A nanobody against a Xanthomonadales STAS/SEC14 protein, one substitution at a time

A surface that mixes greasy side chains, acidic groups and exposed backbone poses an awkward chemical problem. Covering its nonpolar parts is favorable, but polar groups stripped of water need new partners. The site considered here, on a STAS/SEC14 domain-containing protein from Xanthomonadales, spreads that mixture over helices, a strand and nearby loops.

The target sequence: MLAPTPPDPGLREFHLHGERSLGAAIDAVDTFLRTAVADGVRGVLVDVRGLGGFAPPDLAARAAMVRRFAAICGGRLHLAMLCPPHYLDEERFGVVMARGLGLEGAAFEDEAEARAWLAQSAGTR

The starting binder, a nanobody: QLQLVESGGGLVQAGGSMRLSCAASRNFALYRAGWHRQAPGKQRELVAKIFGSYIKYADSVKGRFTISRDNTKNTVYLQMNSLKVEDTAVYYCAAKNFPMQVTYWGQGTQVTVSS

Predicted starting complex, target first:
């Protein structure tokens, strides 16, 4: 029997569920990120796979959202976004994400990969 | 940009072993590395992938194949044991950059298992 790994106090998770507008979802993540930065957390997983109530945002909306979150993270916080698969199929989103967050952010379809990325990225600092 | 070069393929008898290597042209420690294969007349399928401590195998190769990587050599390996004729395929190395959402592929190496 494998013992569970203790939670890393430097990492935090936010799992969003339910129907809501895109604006309400963005505001909830904004608040979570500001709290995480204020508390000195090194990395966060934001899971939006359970959200509904809006169509997938277009590239301009995604870019604006990433820039807003990058401004909050301010080079102090690694951000893994765990998204539905169809949100990750565009190369331009990856380029905008990288520009907004640099090496501090990435988007994932697979929860285990998101967690591995956070562990490696936060652990290498 | 990132270039991947496979080596180690060839002809091997059933029951034998073979080790594939994939060398990256630059540091790829933060990339997910993996092996895929494509048999004649079939679609390309995942064989194994590795990222940090996370490793996953296709069911058809569990217990026979082992993926590993050496970040000091920018290389990922696939050790293939107890080879079967059904393992005959072109094997492709893959590396995914999560921030950019880009997957890089090698050109492939042929593995042929004779009975």
């Amino acid at each position: 029997m494998l013992a569970p790994t203790p939670p890393d106090p430097g990492l935090r998770e936010f799992h969003l569920h339910g129907e809501r507008s895109l604006g309400a979802a963005i505001d909830a993540v904004d608040t979570f990120l500001r709290t995480a930065v204020a508390d000195g957390v090194r990395g966060v997983l934001v899971d939006v796979r359970g959200l509904g109530g809006f169509a997938p945002p277009d590239l301009a909306a995604r870019a604006a959202m990433v820039r807003r979150f990058a401004a909050i993270c301010g080079g102090r916080l690694h951000l893994a976004m765990l998204c539905p698969p169809h949100y990750l199929d565009e190369e331009r989103f990856g380029v905008v994400m990288a520009r907004g967050l640099g090496l501090e952010g990435a988007a994932f379809e697979d929860e285990a990969e998101a967690r591995a990325w956070l562990a490696q990225s936060a652990g290498t600092r | 940009q990132l270039q991947l070069v496979e080596s180690g393929g060839g002809l091997v008898q059933a029951g034998g072993s073979m080790r594939l290597s994939c060398a990256a042209s630059r540091n790829f420690a933060l990339y997910r590395a993996g092996w895929h294969r494509q048999a004649p007349g079939k679609q390309r399928e995942l064989v194994a992938k590795i990222f940090g401590s996370y490793i996953k195998y296709a069911d058809s190769v569990k217990g026979r194949f082992t993926i590993s990587r050496d970040n000091t050599k920018n290389t990922v390996y696939l050790q293939m044991n107890s080879l079967k004729v059904e393992d005959t395929a072109v094997y492709y190395c893959a590396a995914k950059n999560f921030p950019m959402q880009v997957t890089y592929w090698g050109q492939g190496t042929q593995v042929t298992v004779s009975s």

Residues are numbered sequentially along each chain, not by an antibody convention. Every structure and every effect on binding described here was computed, not measured. Each design made one substitution in the baseline, meaning the best sequence up to that point.

F51L, in the binder's CDR2, was predicted to improve binding greatly. Phenylalanine had rested against A116, W117 and Q120 on a target helix. Leucine kept A116 and W117 but let go of Q120, while the binder's F98 gained contact with W117. The smaller side chain may have let its neighbors settle against the helix. This became the baseline.

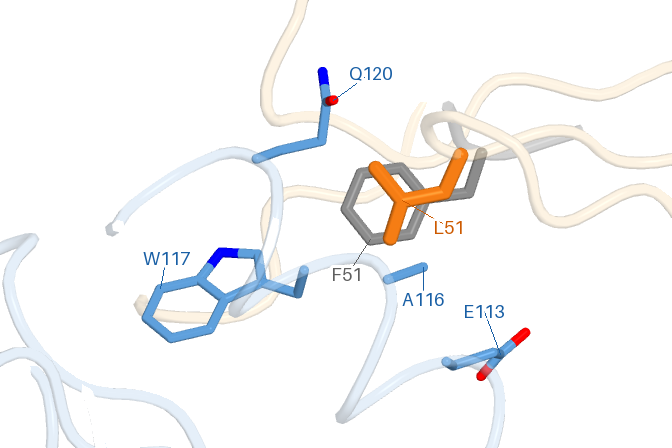
F51L beside target E113, A116, W117 and Q120, with the old side chain gray, the new one orange and target residues blue. Here and below, any dashes link polar atoms that lie close in one sampled model; the description keeps to bonds found in a majority of the models.

L30N, in CDR1, ranked about the same. Leucine had touched target Q120. Asparagine kept that contact and hydrogen-bonded to target S121, and the binder's L51 reached Q120. A new hydrogen bond often only replaces one made with water, which could explain the lack of benefit. Leucine stayed.

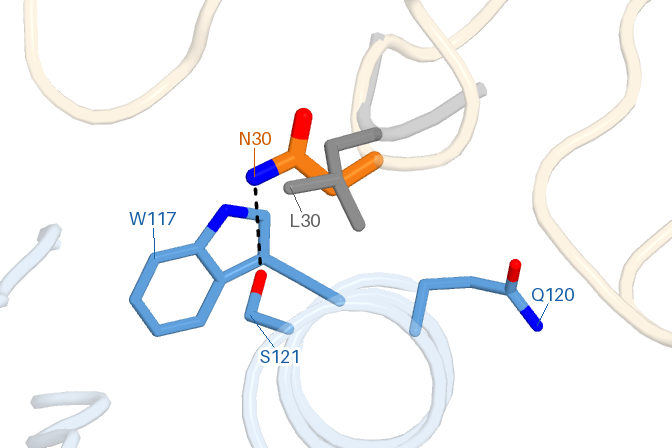
L30N with target W117, Q120 and S121.

F98L, in CDR3, gave a much poorer predicted binder. Leucine still met target F108 and W117 but no longer touched E113. Binder K49 lost its salt bridge to E113, P99 left target A106, and Q101 lost its hydrogen bond to the target's A107 backbone. New contacts between binder Y54 and target D110 did not compensate, suggesting that the ring helped position the wider interface.

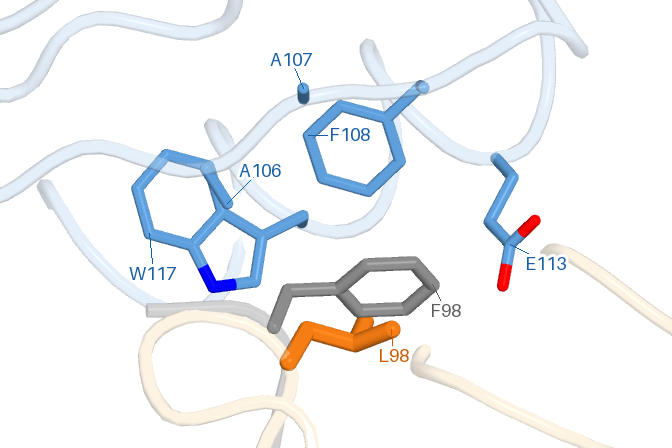
F98L with target A106, A107, F108, E113 and W117.

M100Y left predicted binding essentially unchanged. Methionine had no consistent partner, whereas tyrosine lay against target V95 and R99 and hydrogen-bonded to the arginine. The added contacts brought no evident advantage, and the substitution was not kept.

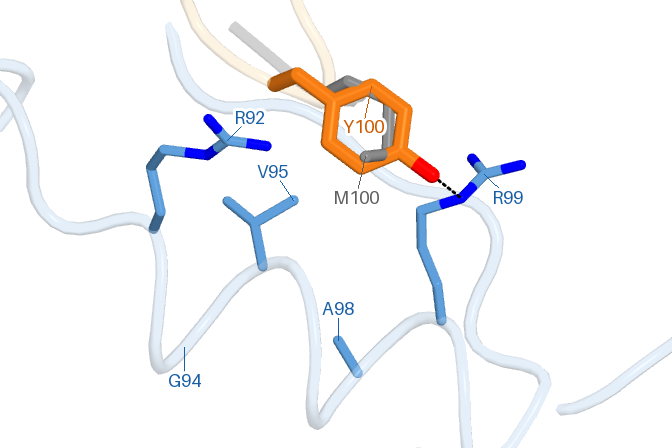
M100Y near target R92, V95, A98 and R99.

With P99S, the modelled interface improved. Proline had leaned on target A106 and W117, while serine formed a hydrogen bond to the backbone of target G105. Next door, binder F98 gave up W117 and gained a backbone-to-backbone hydrogen bond with target A107. Replacing the rigid proline with a small polar residue probably helped CDR3 align with the target strand. S99 joined L51 in the baseline.

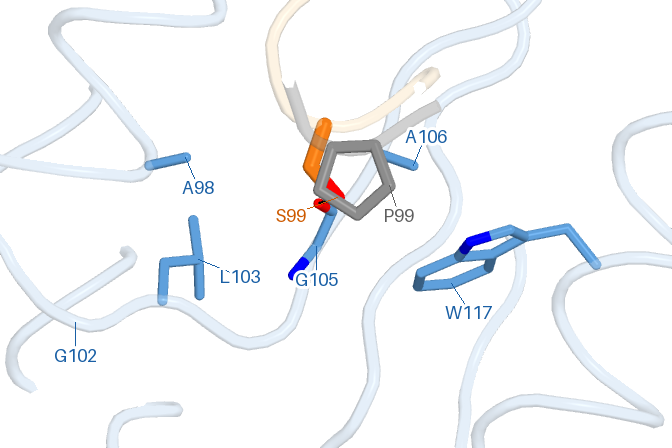
P99S with target L103, G105, A106 and W117.

R32H made the nanobody far less likely to bind, by the model. This CDR1 arginine had lain against target E113 and formed a salt bridge with it. Histidine is shorter and mostly uncharged at neutral pH, so it plausibly could not fill that role. The variant could not be placed reliably on the target, leaving no new contacts to interpret.

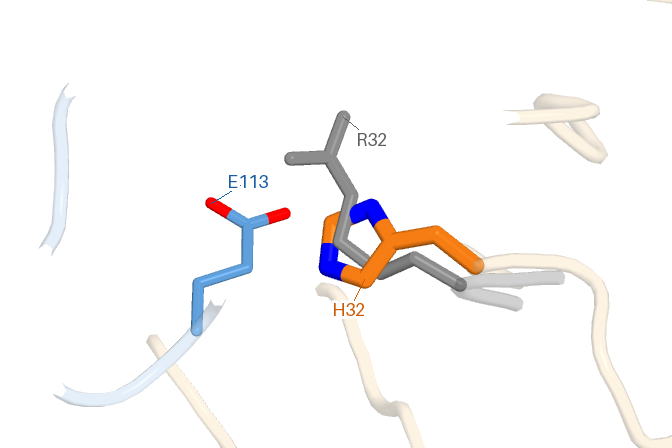
R32H beside target E113.

L30W made no appreciable difference to the ranking. In this baseline leucine contacted target Q120 and S121, whereas tryptophan only grazed those residues, L103 and W117. The large ring apparently found no snug place to sit, and leucine was retained.

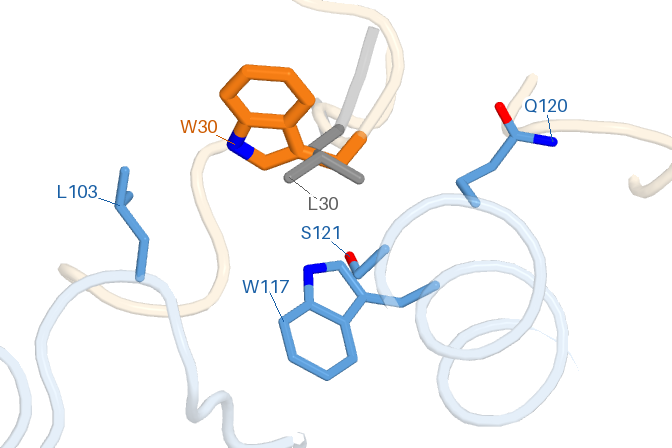
L30W with target L103, W117, Q120 and S121.

F98K was predicted to impair binding severely. Lysine touched target F108 and W117 and hydrogen-bonded to the A107 backbone, but phenylalanine's backbone-to-backbone pairing was gone. Binder Q101 also lost its bond to A107, although Y54 picked up target D110. A flexible, charged chain seems a poor replacement for a ring on this largely nonpolar patch.

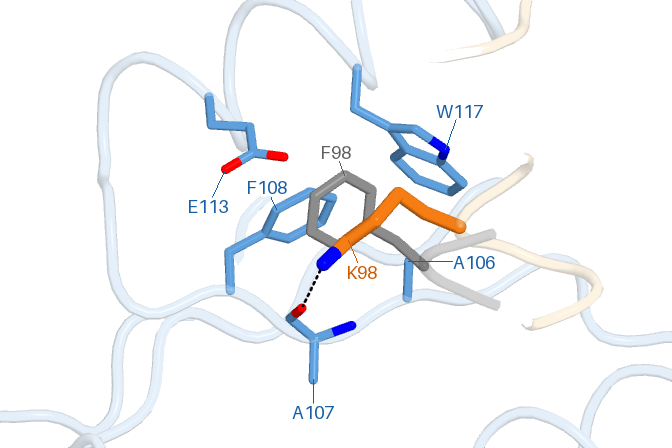
F98K with target A106, A107, F108, E113 and W117.

V102Y ranked lower than the baseline. Neither valine nor tyrosine at this CDR3 position made lasting contact with the target, so the contacts do not explain the decline.

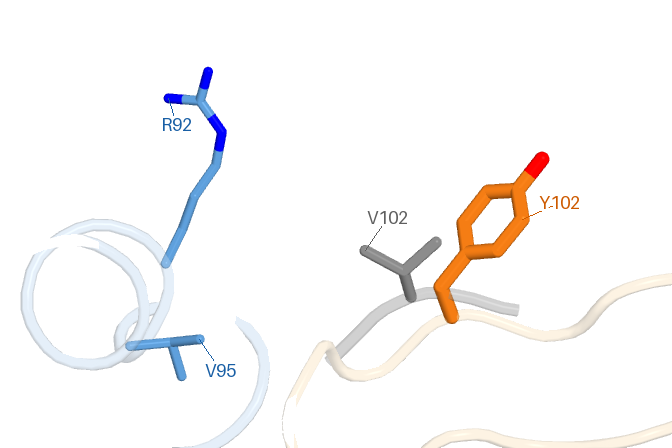
V102Y with target R92 and V95.

The modelled interface deteriorated with S99F. Phenylalanine lay against target G102, L103 and G105, but serine's hydrogen bond to the G105 backbone disappeared. Satisfying that backbone group appears to have been worth more than covering extra surface, and serine stayed.

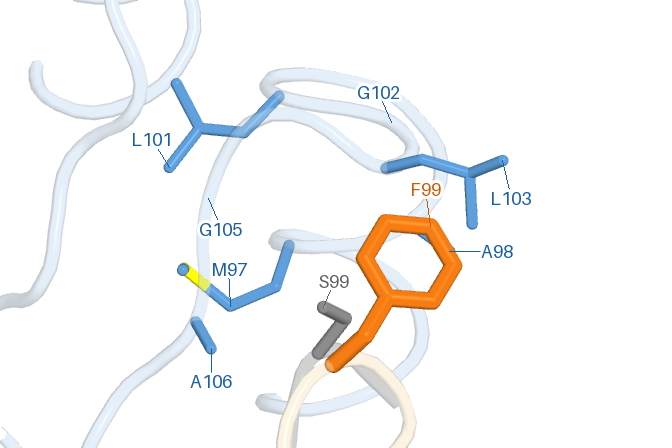
S99F among target A98, G102, L103, G105 and A106.

F98L, now made in the baseline carrying S99, again ranked far lower. Leucine contacted target F108 and W117 but lost the backbone pairing with A107. Binder Y54 gained target D110, while K49 lost its salt bridge to E113 and L51 parted from target A116. The preference for phenylalanine thus held with either proline or serine beside it.

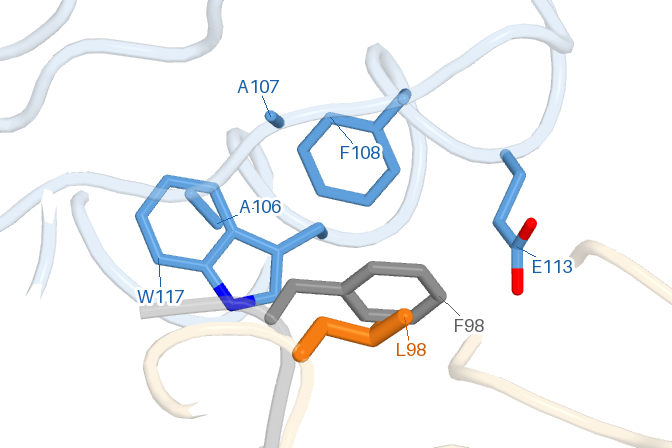
F98L in the S99 background, with target A106, A107, F108, E113 and W117.

Q101L produced a better predicted binder. Glutamine had hydrogen-bonded to the backbone of target A107. Leucine gave up that bond and nestled among target L88, G94, M97 and A107, while binder S99 gained contact with target L103. Burying a nonpolar side chain in this hydrophobic patch probably outweighed the lost bond. L101 was carried forward with L51 and S99.

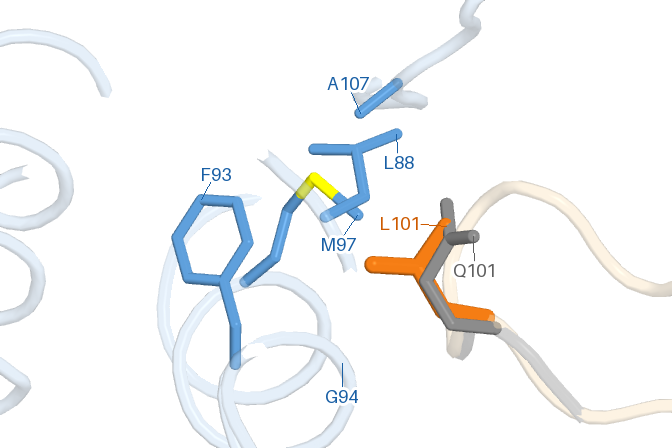
Q101L with target L88, F93, G94, M97 and A107.

Y54V, in CDR2, ranked level with the new baseline. Tyrosine had covered target A112 and E113, and valine covered A112 and A116. Binder L51 now touched E113, and the backbone of binder A29 hydrogen-bonded to target Q120. These exchanges may have balanced out, and tyrosine was kept.

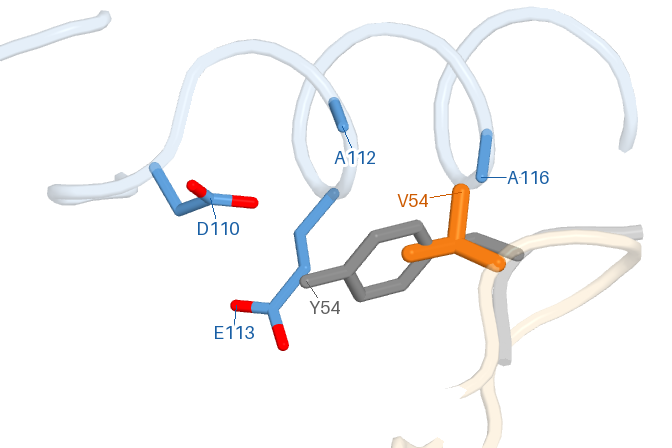
Y54V with target D110, A112, E113 and A116.

L30Y was much less likely to bind, by the model. Tyrosine met target Q120 and S121 just as leucine had, but the nanobody shifted on the target. Binder R32 no longer lay against E113, K49 lost its salt bridge, and F98 lost its backbone bond to target A107. New contacts with target Q120, D110 and W117 did not make up for this. The shift is the likely cause, though bulk alone cannot explain it, since tryptophan had been tolerated in an earlier baseline.

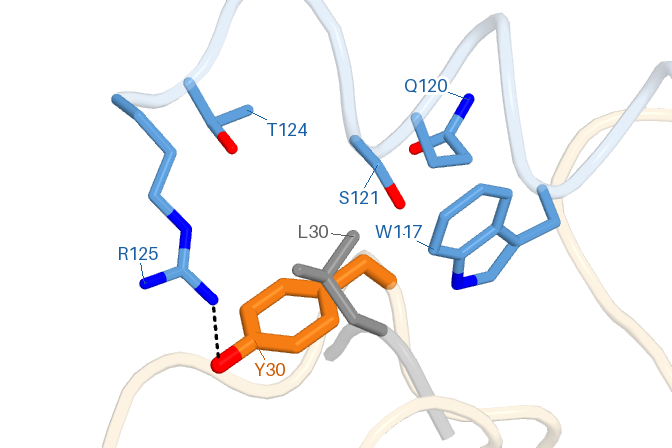
L30Y with target W117, Q120, S121, T124 and R125.

L30N, revisited in the current baseline, was again neutral for predicted binding. This time asparagine merely brushed target W117, Q120 and S121, which suggests that leucine's firmer contact with the helix end contributed little. The baseline stood.

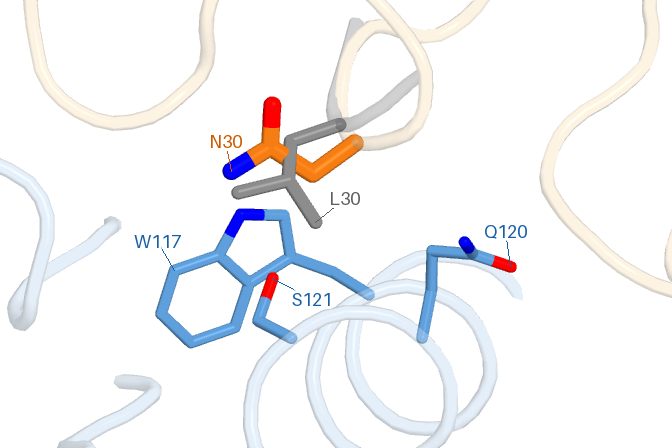
L30N in the S99/L101 background, with target W117, Q120 and S121.

A29T, in CDR1, neither raised nor lowered the ranking noticeably. Alanine and threonine both only skimmed target Q120, as might be expected at the rim of an interface, and alanine remained.

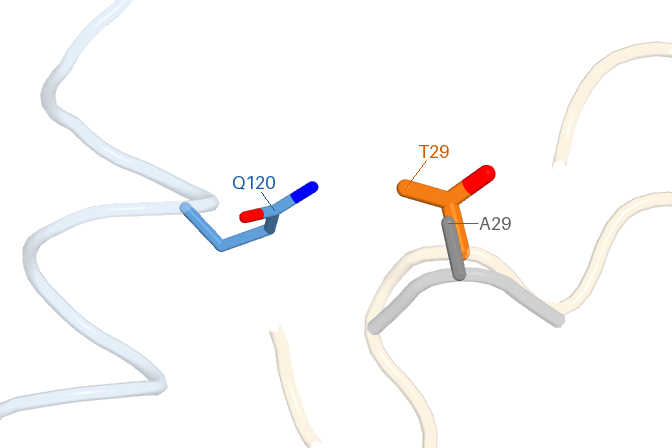
A29T beside target Q120.

The best design overall was F51L/P99S/Q101L, which ranked far above the start and had a confidently predicted interface.

Its sequence: QLQLVESGGGLVQAGGSMRLSCAASRNFALYRAGWHRQAPGKQRELVAKILGSYIKYADSVKGRFTISRDNTKNTVYLQMNSLKVEDTAVYYCAAKNFSMLVTYWGQGTQVTVSS

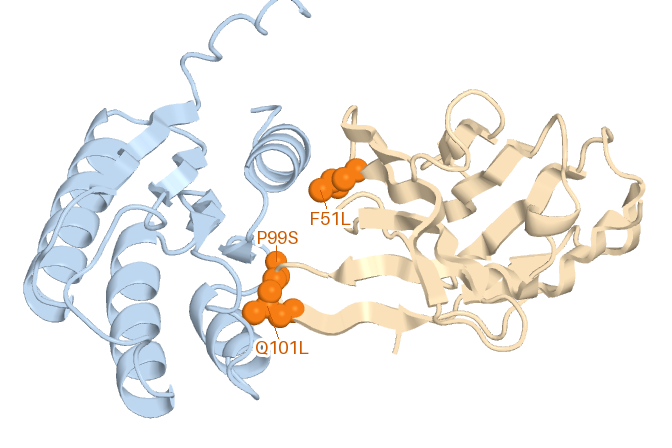
The whole final complex, with the target pale blue, the binder pale orange and the side chains changed by F51L/P99S/Q101L as orange spheres.

Against this target, the predictions favor a CDR3 that follows the exposed strand. That means phenylalanine at binder position 98, lying on target F108 and pairing with the A107 backbone, and a small hydrogen-bonding residue such as serine at 99, facing target G105. At binder position 101 they favor a hydrophobic side chain such as leucine for the patch around target L88 and M97. Along the helix, they favor the binder's positive R32 and K49 around target E113, and leucine over phenylalanine at 51, against target A116 and W117.

Binder positions 29, 54 and 100 tolerated the substitutions tried, and position 30 accepted asparagine or tryptophan, all without predicted gain. The changes to avoid, by the model, are leucine or lysine at 98, histidine at 32, proline or phenylalanine at 99, and tyrosine at 30 or 102. Extra contacts at the rim did not offset losing the strand hydrogen bonds or the charge pairing at target E113.